# Changing a minibinder against CheX

The binder covers the exposed edges of two β-strands, the loops beside them and part of a neighbouring helix on the CheY-P phosphatase CheX from Sporomusaceae. It is a 70-residue minibinder that pairs its own strands with those edges. All structures and effects on binding described here are computed, not measured.

Target sequence: MDVKLINPFVDAVAAVMPQLGFAQISRGGLSAGDQYVTSKGLTVVVGVTNALTGSIAYNMTEDTARKIASTMMMGMPVAALDDMAQSAISEMVNMVTSNAVTSLGKMGVVVKLLPPGLVVGDNSKIKVSESKFLAIEIMVDSERLELNFGLGT

Starting binder: RPFPIVVTVDPSKNFPEKQTVRKRVRKKDGKTGTITVTFYTDDDGIIVVDIIAENVDADNPEGDPLTVNI

Structure prediction before any mutation:
């Protein structure tokens, strides 16, 4: 697993989340997993092809997803992961992923993205890799956003 | 529109055999791709989900989202 491939995504979260109304972004620990990530309540899976093959999974609690959506909507209360809340999360994931892909391209790593999938519900397993994946937790103010990388060549 | 695929999981469900749900999506070049969701309950009683996209683009898939309530 190419640990250097994580940095564009960590940098992307740090660049994008302030544009969405968040103030402090910091990275936490790096860990490894095998094939599946356990959903914390809401997981967005983005497939990757071309120079890299695999998946990136954005994993968060429902409460974190609602908080992110609310902040993106200028503090409007979000009681459920309805269509508006899902649109906010989709926009966040798209902005972060697109920023990271641009950075990968500048490194000579040209990738193609597949359509994102949303999985709702905690405690299910979602496939991220055929073998190993790397996980990093990023703090976005008081919220925890877990990025999971099942990428290879 | 926000997600072309939405899977909602009820953890009380049990799928002893692998289930498959497919959606055809139109690409920008007019050709058709496929999004496939597979799921089953493992030996620990945990629902395992895999989302597989073949011959599709990330943006602008046409049609209604694939909604899977499992």
């Amino acid at each position: 697993m190419d640990v250097k491939l994580i940095n564009p995504f960590v940098d992307a979260v740090a660049a994008v989340m302030p544009q969405l109304g968040f103030a402090q972004i910091s990275r936490g620990g790096l860990s490894a997993g095998d094939q599946y990530v356990t959903s914390k309540g809401l997981t967005v899976v983005v497939g990757v092809t071309n120079a890299l093959t695999g998946s990136i999974a954005y994993n968060m609690t429902e409460d974190t997803a609602r908080k992110i959506a609310s902040t993106m909507m200028m503090g409007m209360p979000v009681a459920a992961l309805d269509d508006m809340a899902q649109s906010a999360i989709s926009e966040m994931v798209n902005m972060v992923t697109s920023n990271a892909v641009t950075s990968l391209g500048k490194m000579g790593v040209v990738v193609k993205l597949l359509p994102p999938g949303l999985v709702v519900g905690d405690n299910s397993k979602i496939k991220v890799s055929e073998s190993k994946f790397l996980a990093i937790e990023i703090m976005v103010d008081s919220e925890r956003l877990e990025l999971n990388f099942g990428l290879g060549t | 529109r926000p997600f072309p695929i939405v899977v909602t999981v009820d953890p009380s469900k049990n799928f002893p055999e692998k289930q498959t749900v497919r959606k055809r999506v139109r690409k920008k070049d007019g050709k058709t791709g496929t999004i496939t969701v597979t799921f089953y309950t493992d030996d620990d009683g945990i629902i395992v989900v895999d989302i597989i996209a073949e011959n599709v683009d990330a943006d602008n898939p046409e049609g209604d989202p694939l909604t899977v309530n499992i």

Each trial makes a change to the running best, initially the starting binder, and is compared with it.

## Thr8Leu

What does leucine do in the binder's first strand? Thr8Leu is predicted to be neutral and is not kept. Threonine only grazes the target's Val120, whereas leucine packs against it. Binder Ile5 meanwhile loses contact with target Gly117, which may offset any gain.

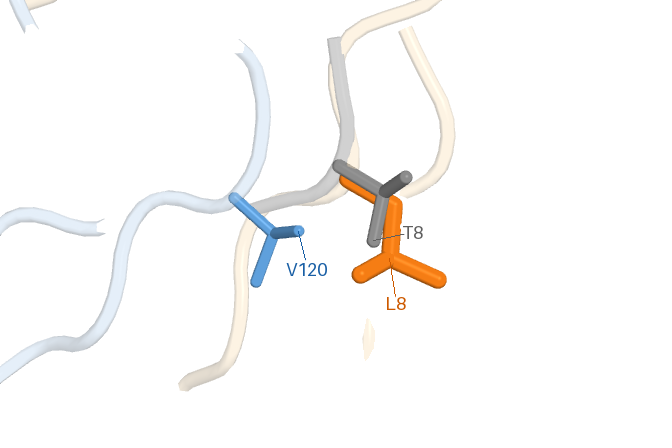
Thr8Leu beside target Val120, with the old side chain gray, the new one orange and target residues blue. The close-ups each come from a single predicted structure, whose polar contacts are dashed; the text goes by what most predictions agree on, which may be fewer bonds.

## Ala58Gly

Does this binder loop need its alanine? Ala58Gly is also predicted to be neutral, so alanine stays. It packs against target Leu113 and Leu114 and forms a backbone hydrogen bond with Leu113. Glycine only brushes this patch, suggesting that those contacts contribute little.

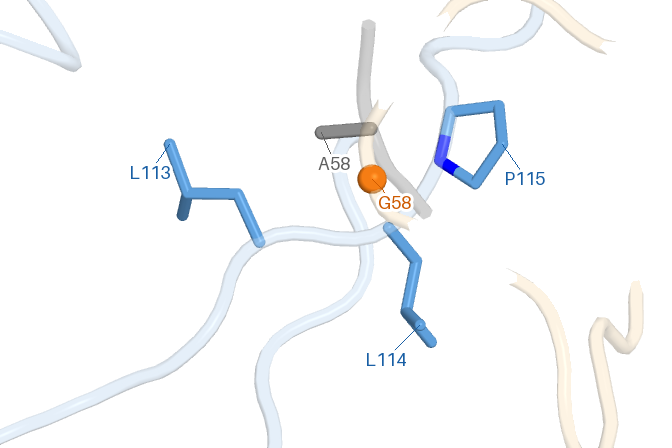
Ala58Gly with target Leu113, Leu114 and Pro115.

## Ala53Glu

How does glutamate fare in the binder's fourth strand? Ala53Glu is predicted to be beneficial and becomes the running best. Alanine packs against target Leu114, while glutamate also reaches Pro115. Its methylene groups may cover this nonpolar patch while leaving the charge in water. Binder Arg1 also gains a backbone hydrogen bond to target Ser87.

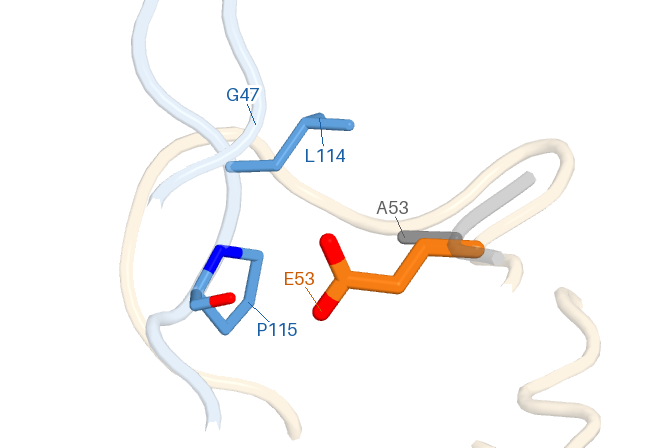
Ala53Glu with target Gly47, Leu114 and Pro115.

## Pro61Val

Can valine replace a loop proline? The prediction for Pro61Val is neutral, and proline remains. Both small nonpolar residues rest against target Pro115. Binder Ala58 picks up packing against target Leu114, without evident benefit.

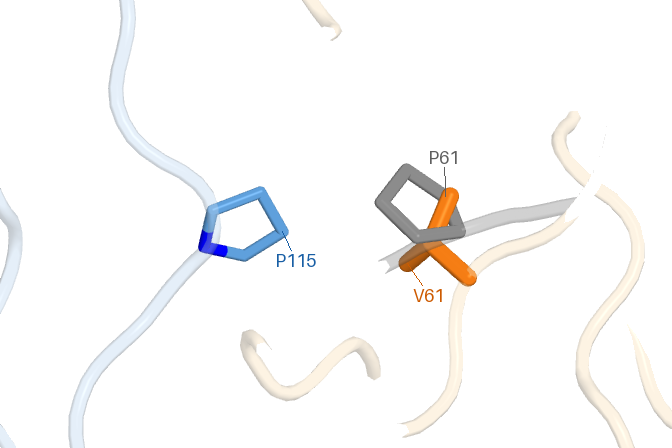
Pro61Val beside target Pro115.

## Arg1Glu

What follows from reversing the charge of the binder's first residue? Arg1Glu is predicted to be neutral and is set aside. The backbone hydrogen bond to target Ser87 gives way to glancing contact with Ser87 and Ser90, so neither that bond nor the positive charge seems essential.

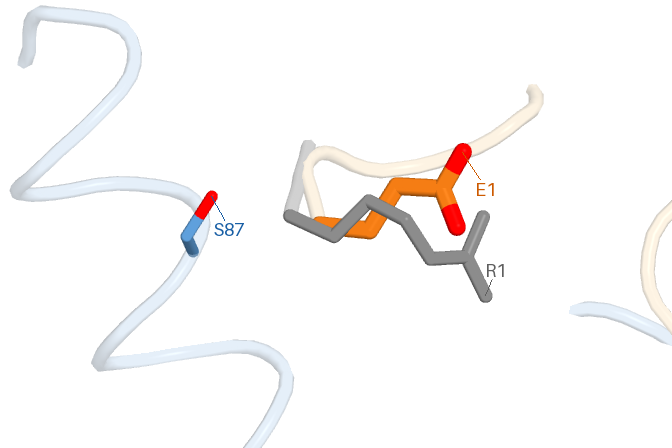
Arg1Glu beside target Ser87.

## Glu53Pro

How does proline compare with the new glutamate? Glu53Pro is predicted to be deleterious, so glutamate stays. Proline keeps the contact with target Leu114 but loses Pro115, although binder Val6 gains packing against target Leu118. Proline's rigid ring and missing amide hydrogen may suit this strand poorly.

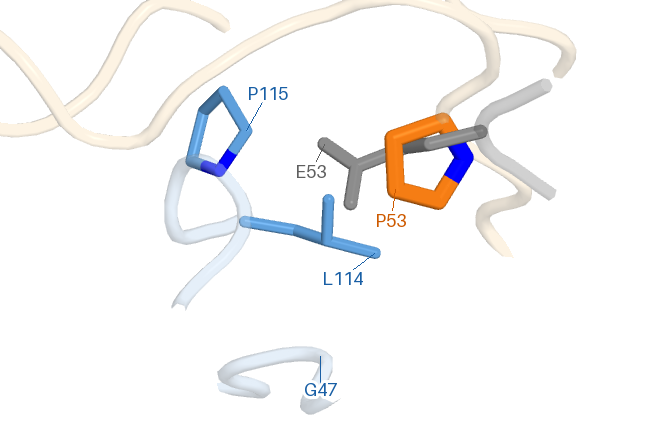
Glu53Pro with target Gly47, Leu114 and Pro115.

## Val6Met

Does a longer side chain matter at this first-strand position? Val6Met comes out neutral in the prediction and is not adopted. Both residues merely skim target Gln86 and Leu118. Elsewhere, binder Pro2 gains contacts with target Gln86 and Ser90, and binder Gly45 bonds to target Asn123, while binder Arg1 loses its bond to Ser87.

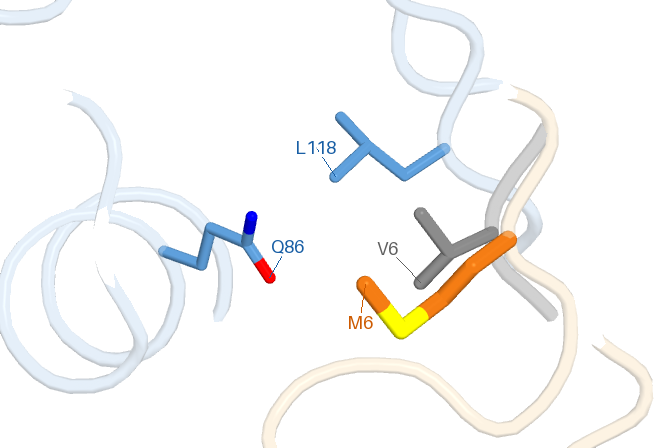
Val6Met with target Gln86 and Leu118.

## Pro4Phe

What happens when the binder's opening loop exchanges a proline for phenylalanine? Pro4Phe is predicted to be beneficial and joins Ala53Glu in the running best. Proline packs against target Pro116, yet phenylalanine has no lasting contact with the target.

Binder Gly45 and Ile47 gain backbone hydrogen bonds to target Asn123, while binder Arg1 loses its bond to target Ser87 and binder Pro61 leaves target Pro115. The benefit may be indirect, with a freer loop allowing longer strand pairing, but the contacts do not establish this.

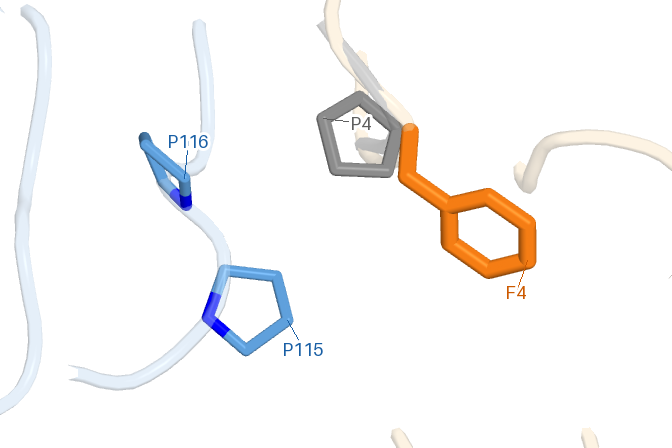
Pro4Phe with target Pro115 and Pro116.

## Glu53Tyr

How does an aromatic ring fare in place of glutamate? A deleterious effect is predicted for Glu53Tyr, and it is dropped. In the current running best, glutamate packs only against target Leu114. Tyrosine adds packing against Pro115 and a hydrogen bond to its backbone, and binder Pro2 and Pro61 gain contacts too.

Binder Ile51, however, loses target Gly117. The bulky ring may disturb the local fit, and reaching Pro115 is evidently not enough.

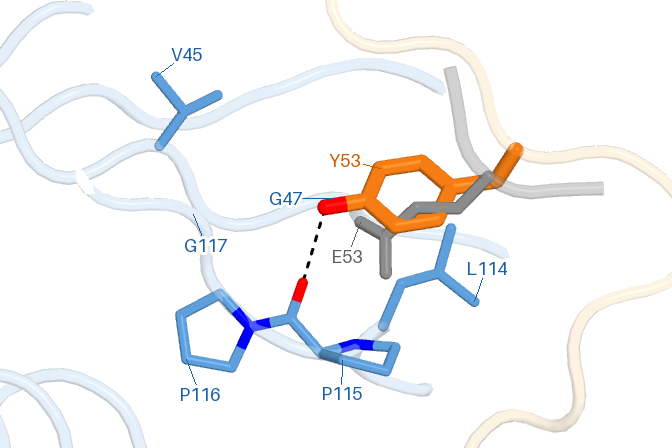
Glu53Tyr with target Val45, Gly47 and Leu114 through Gly117.

## Ile5Lys

What does a positive charge do early in the first strand? Ile5Lys is predicted to be strongly deleterious, so isoleucine remains. Lysine preserves the packing against target Gly117 and the backbone pairing with Leu118, and adds a hydrogen bond to the Pro115 backbone. Binder Pro2, Phe3 and Val6 gain contacts, while binder Ile51 loses Gly117.

A likely explanation is that the charge sheds water on a nonpolar surface, a cost that one hydrogen bond cannot repay. Isoleucine's branched shape also favors a strand.

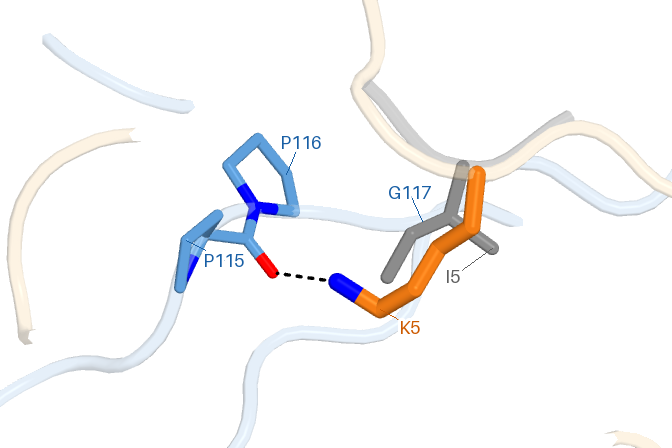
Ile5Lys with target Pro115, Pro116 and Gly117.

## Phe3Tyr

What difference does one hydroxyl make in the opening loop? Phe3Tyr is predicted to be deleterious and is not carried forward. Phenylalanine nestles among target Val44, Gln86, Ile89, Ser90, Pro116 and Leu118. Tyrosine leaves this largely nonpolar pocket, perhaps because its hydroxyl fits poorly, and only grazes Pro115 and Pro116.

Binder Phe4 moves onto the target helix instead. Binder Val9 loses target Ser124, and binder Gly45 and Ile47 lose their bonds to target Asn123.

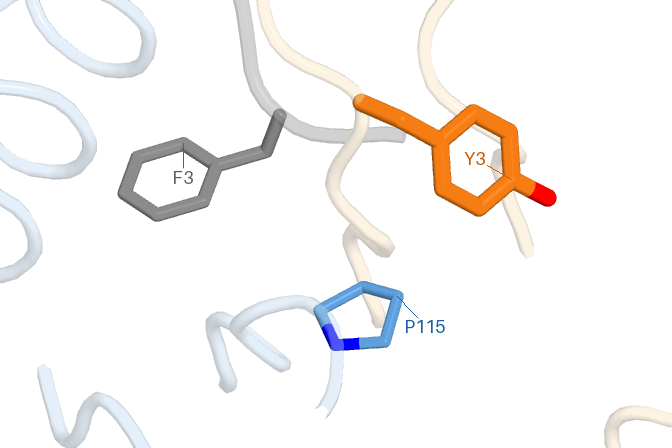
Phe3Tyr near target Pro115, with the old binder laid onto the new pose.

## Val9Ile

Does an extra carbon matter later in the first strand? Val9Ile is predicted to be neutral, leaving valine in place. Both pair with the backbone of target Val120, while side-chain packing shifts from Ser124 to Val119. Binder Pro11 gains contact with target Asp122. Either branched residue seems to serve.

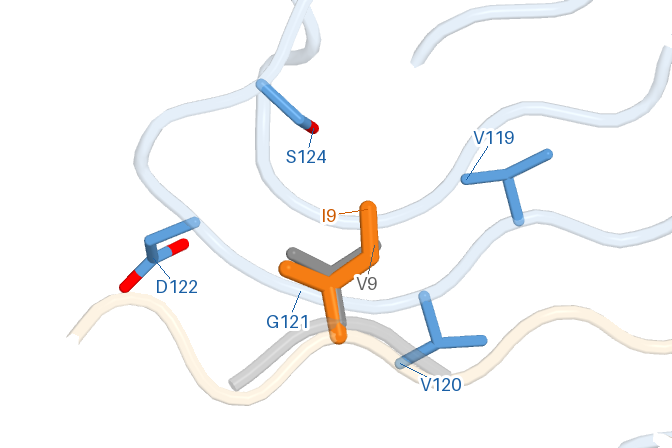
Val9Ile with target Val119 through Asp122 and Ser124.

## Phe3Thr

How does a small polar residue compare with phenylalanine? Phe3Thr is predicted to be deleterious, so Phe3 stays. Threonine gives up the pocket and only brushes target Pro115 and Pro116. The bonds from binder Gly45 and Ile47 to target Asn123 vanish again. Together with the tyrosine result, this suggests that the pocket needs both bulk and nonpolar character.

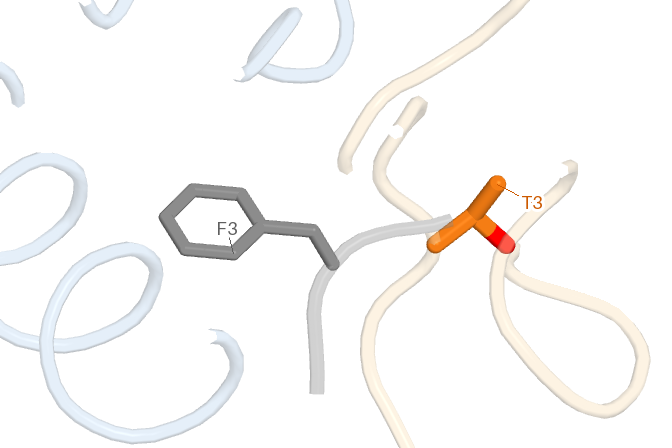
Phe3Thr with the old binder laid onto the new pose and no target residue close enough to draw.

## Val7Ile

What does isoleucine do midway along the first strand? For Val7Ile the predicted effect is neutral, and valine is retained. Both pack against target Val119 and pair with the backbones of Leu118 and Val120. Binder Ile51 loses target Gly117 here too, so that loss alone probably does not explain the setbacks at positions 5 and 53.

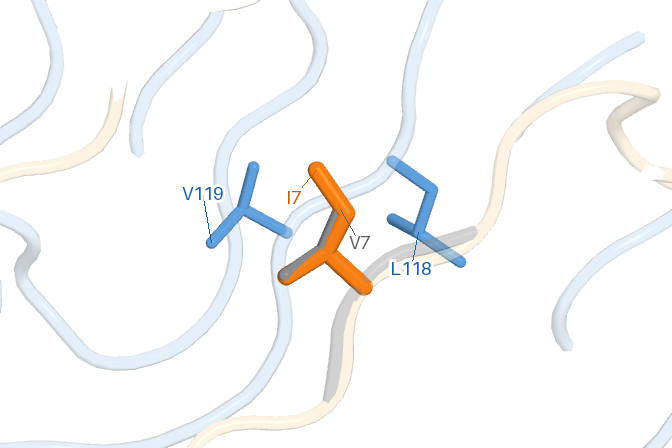
Val7Ile with target Leu118 and Val119.

## Ile46Met

Does branching matter at this fourth-strand position? Ile46Met is predicted to be neutral and is not kept. Both side chains lie against target Asn123, Ser124 and Lys125, a surface that appears to accept either nonpolar shape.

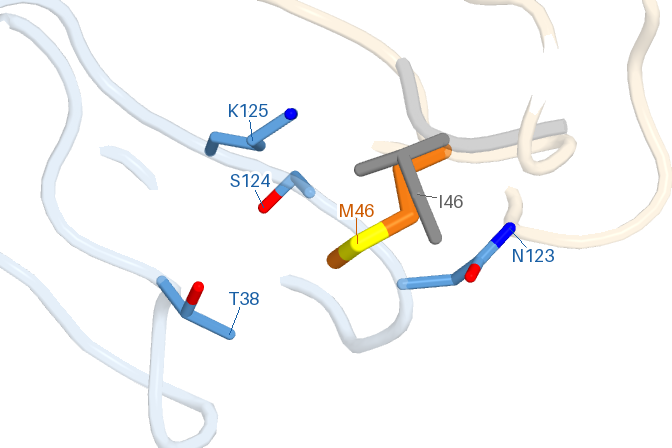
Ile46Met with target Thr38, Asn123, Ser124 and Lys125.

## Arg1Leu

Can the binder begin with a nonpolar residue? The prediction for Arg1Leu is neutral, and arginine stays. Arginine's backbone now bonds to target Ser90, as does leucine's. As with glutamate, the side chain seems to matter little.

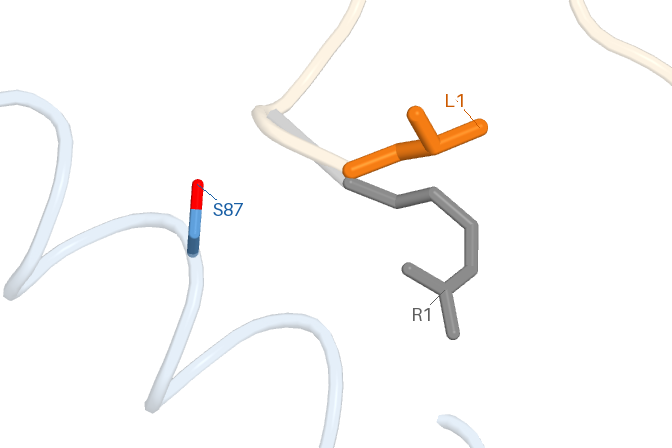
Arg1Leu near target Ser87.

## Glu53Asp

What if the acidic side chain is one carbon shorter? Glu53Asp is predicted to be deleterious, and glutamate is retained. Both pack against target Leu114, though binder Ile51 again loses target Gly117. The contacts explain little here. Aspartate may hold its charge too near the nonpolar patch, and it generally favors strands less.

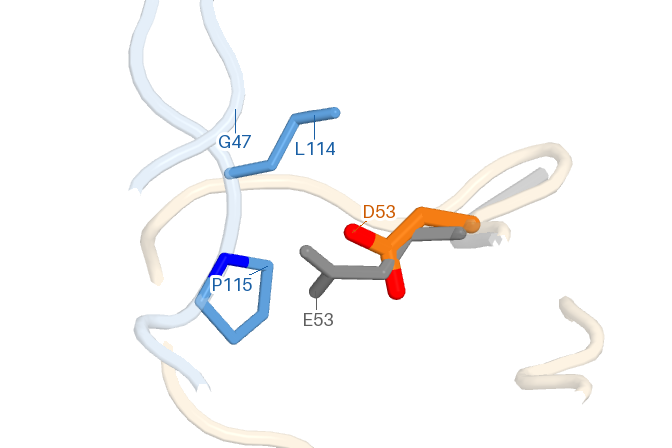
Glu53Asp with target Gly47, Leu114 and Pro115.

## What this target wants from a binder

The overall best design is Pro4Phe + Ala53Glu. It is predicted to bind better than the starting binder, and its modelled interface is confident.

Final binder: RPFFIVVTVDPSKNFPEKQTVRKRVRKKDGKTGTITVTFYTDDDGIIVVDIIEENVDADNPEGDPLTVNI

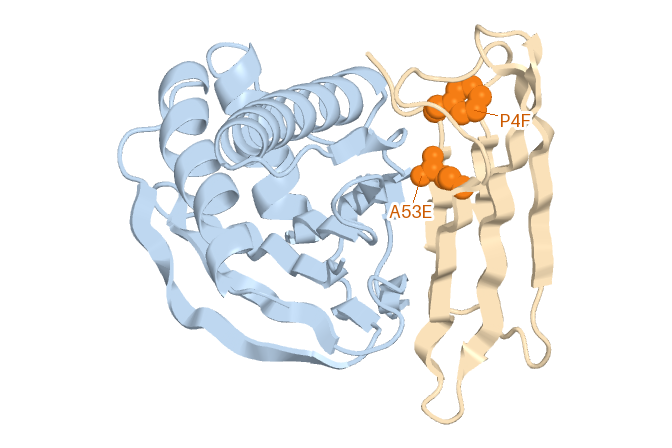
The final complex, with the target pale blue, the binder pale orange and the changed side chains as orange spheres.

The predictions favor backbone pairing along both target edges. Binder Ile5, Val7 and Val9 pair with target Leu118 and Val120, while binder Gly45, Ile47 and Val49 bond to target Asn123, Lys125 and Lys127. A salt bridge from binder Asp42 to target Lys125 accompanies this pairing, though no trial tests it.

Among binder side chains, the predictions favor phenylalanine at position 3 to fill the pocket between helix and strand, and nonpolar isoleucine at position 5 over target Gly117. At position 53, glutamate outperforms alanine, proline, tyrosine and aspartate, perhaps because it combines reach, flexibility and modest bulk beside target Leu114. Phenylalanine is preferred to proline at position 4, apparently indirectly.

Binder positions 7, 9 and 46 accept similar nonpolar residues, and positions 1, 6, 8, 58 and 61 tolerate the changes tried. The predictions argue against a hydroxyl-bearing replacement at position 3 and most strongly against lysine at position 5, where added contacts do not make up for what looks like mismatched chemistry.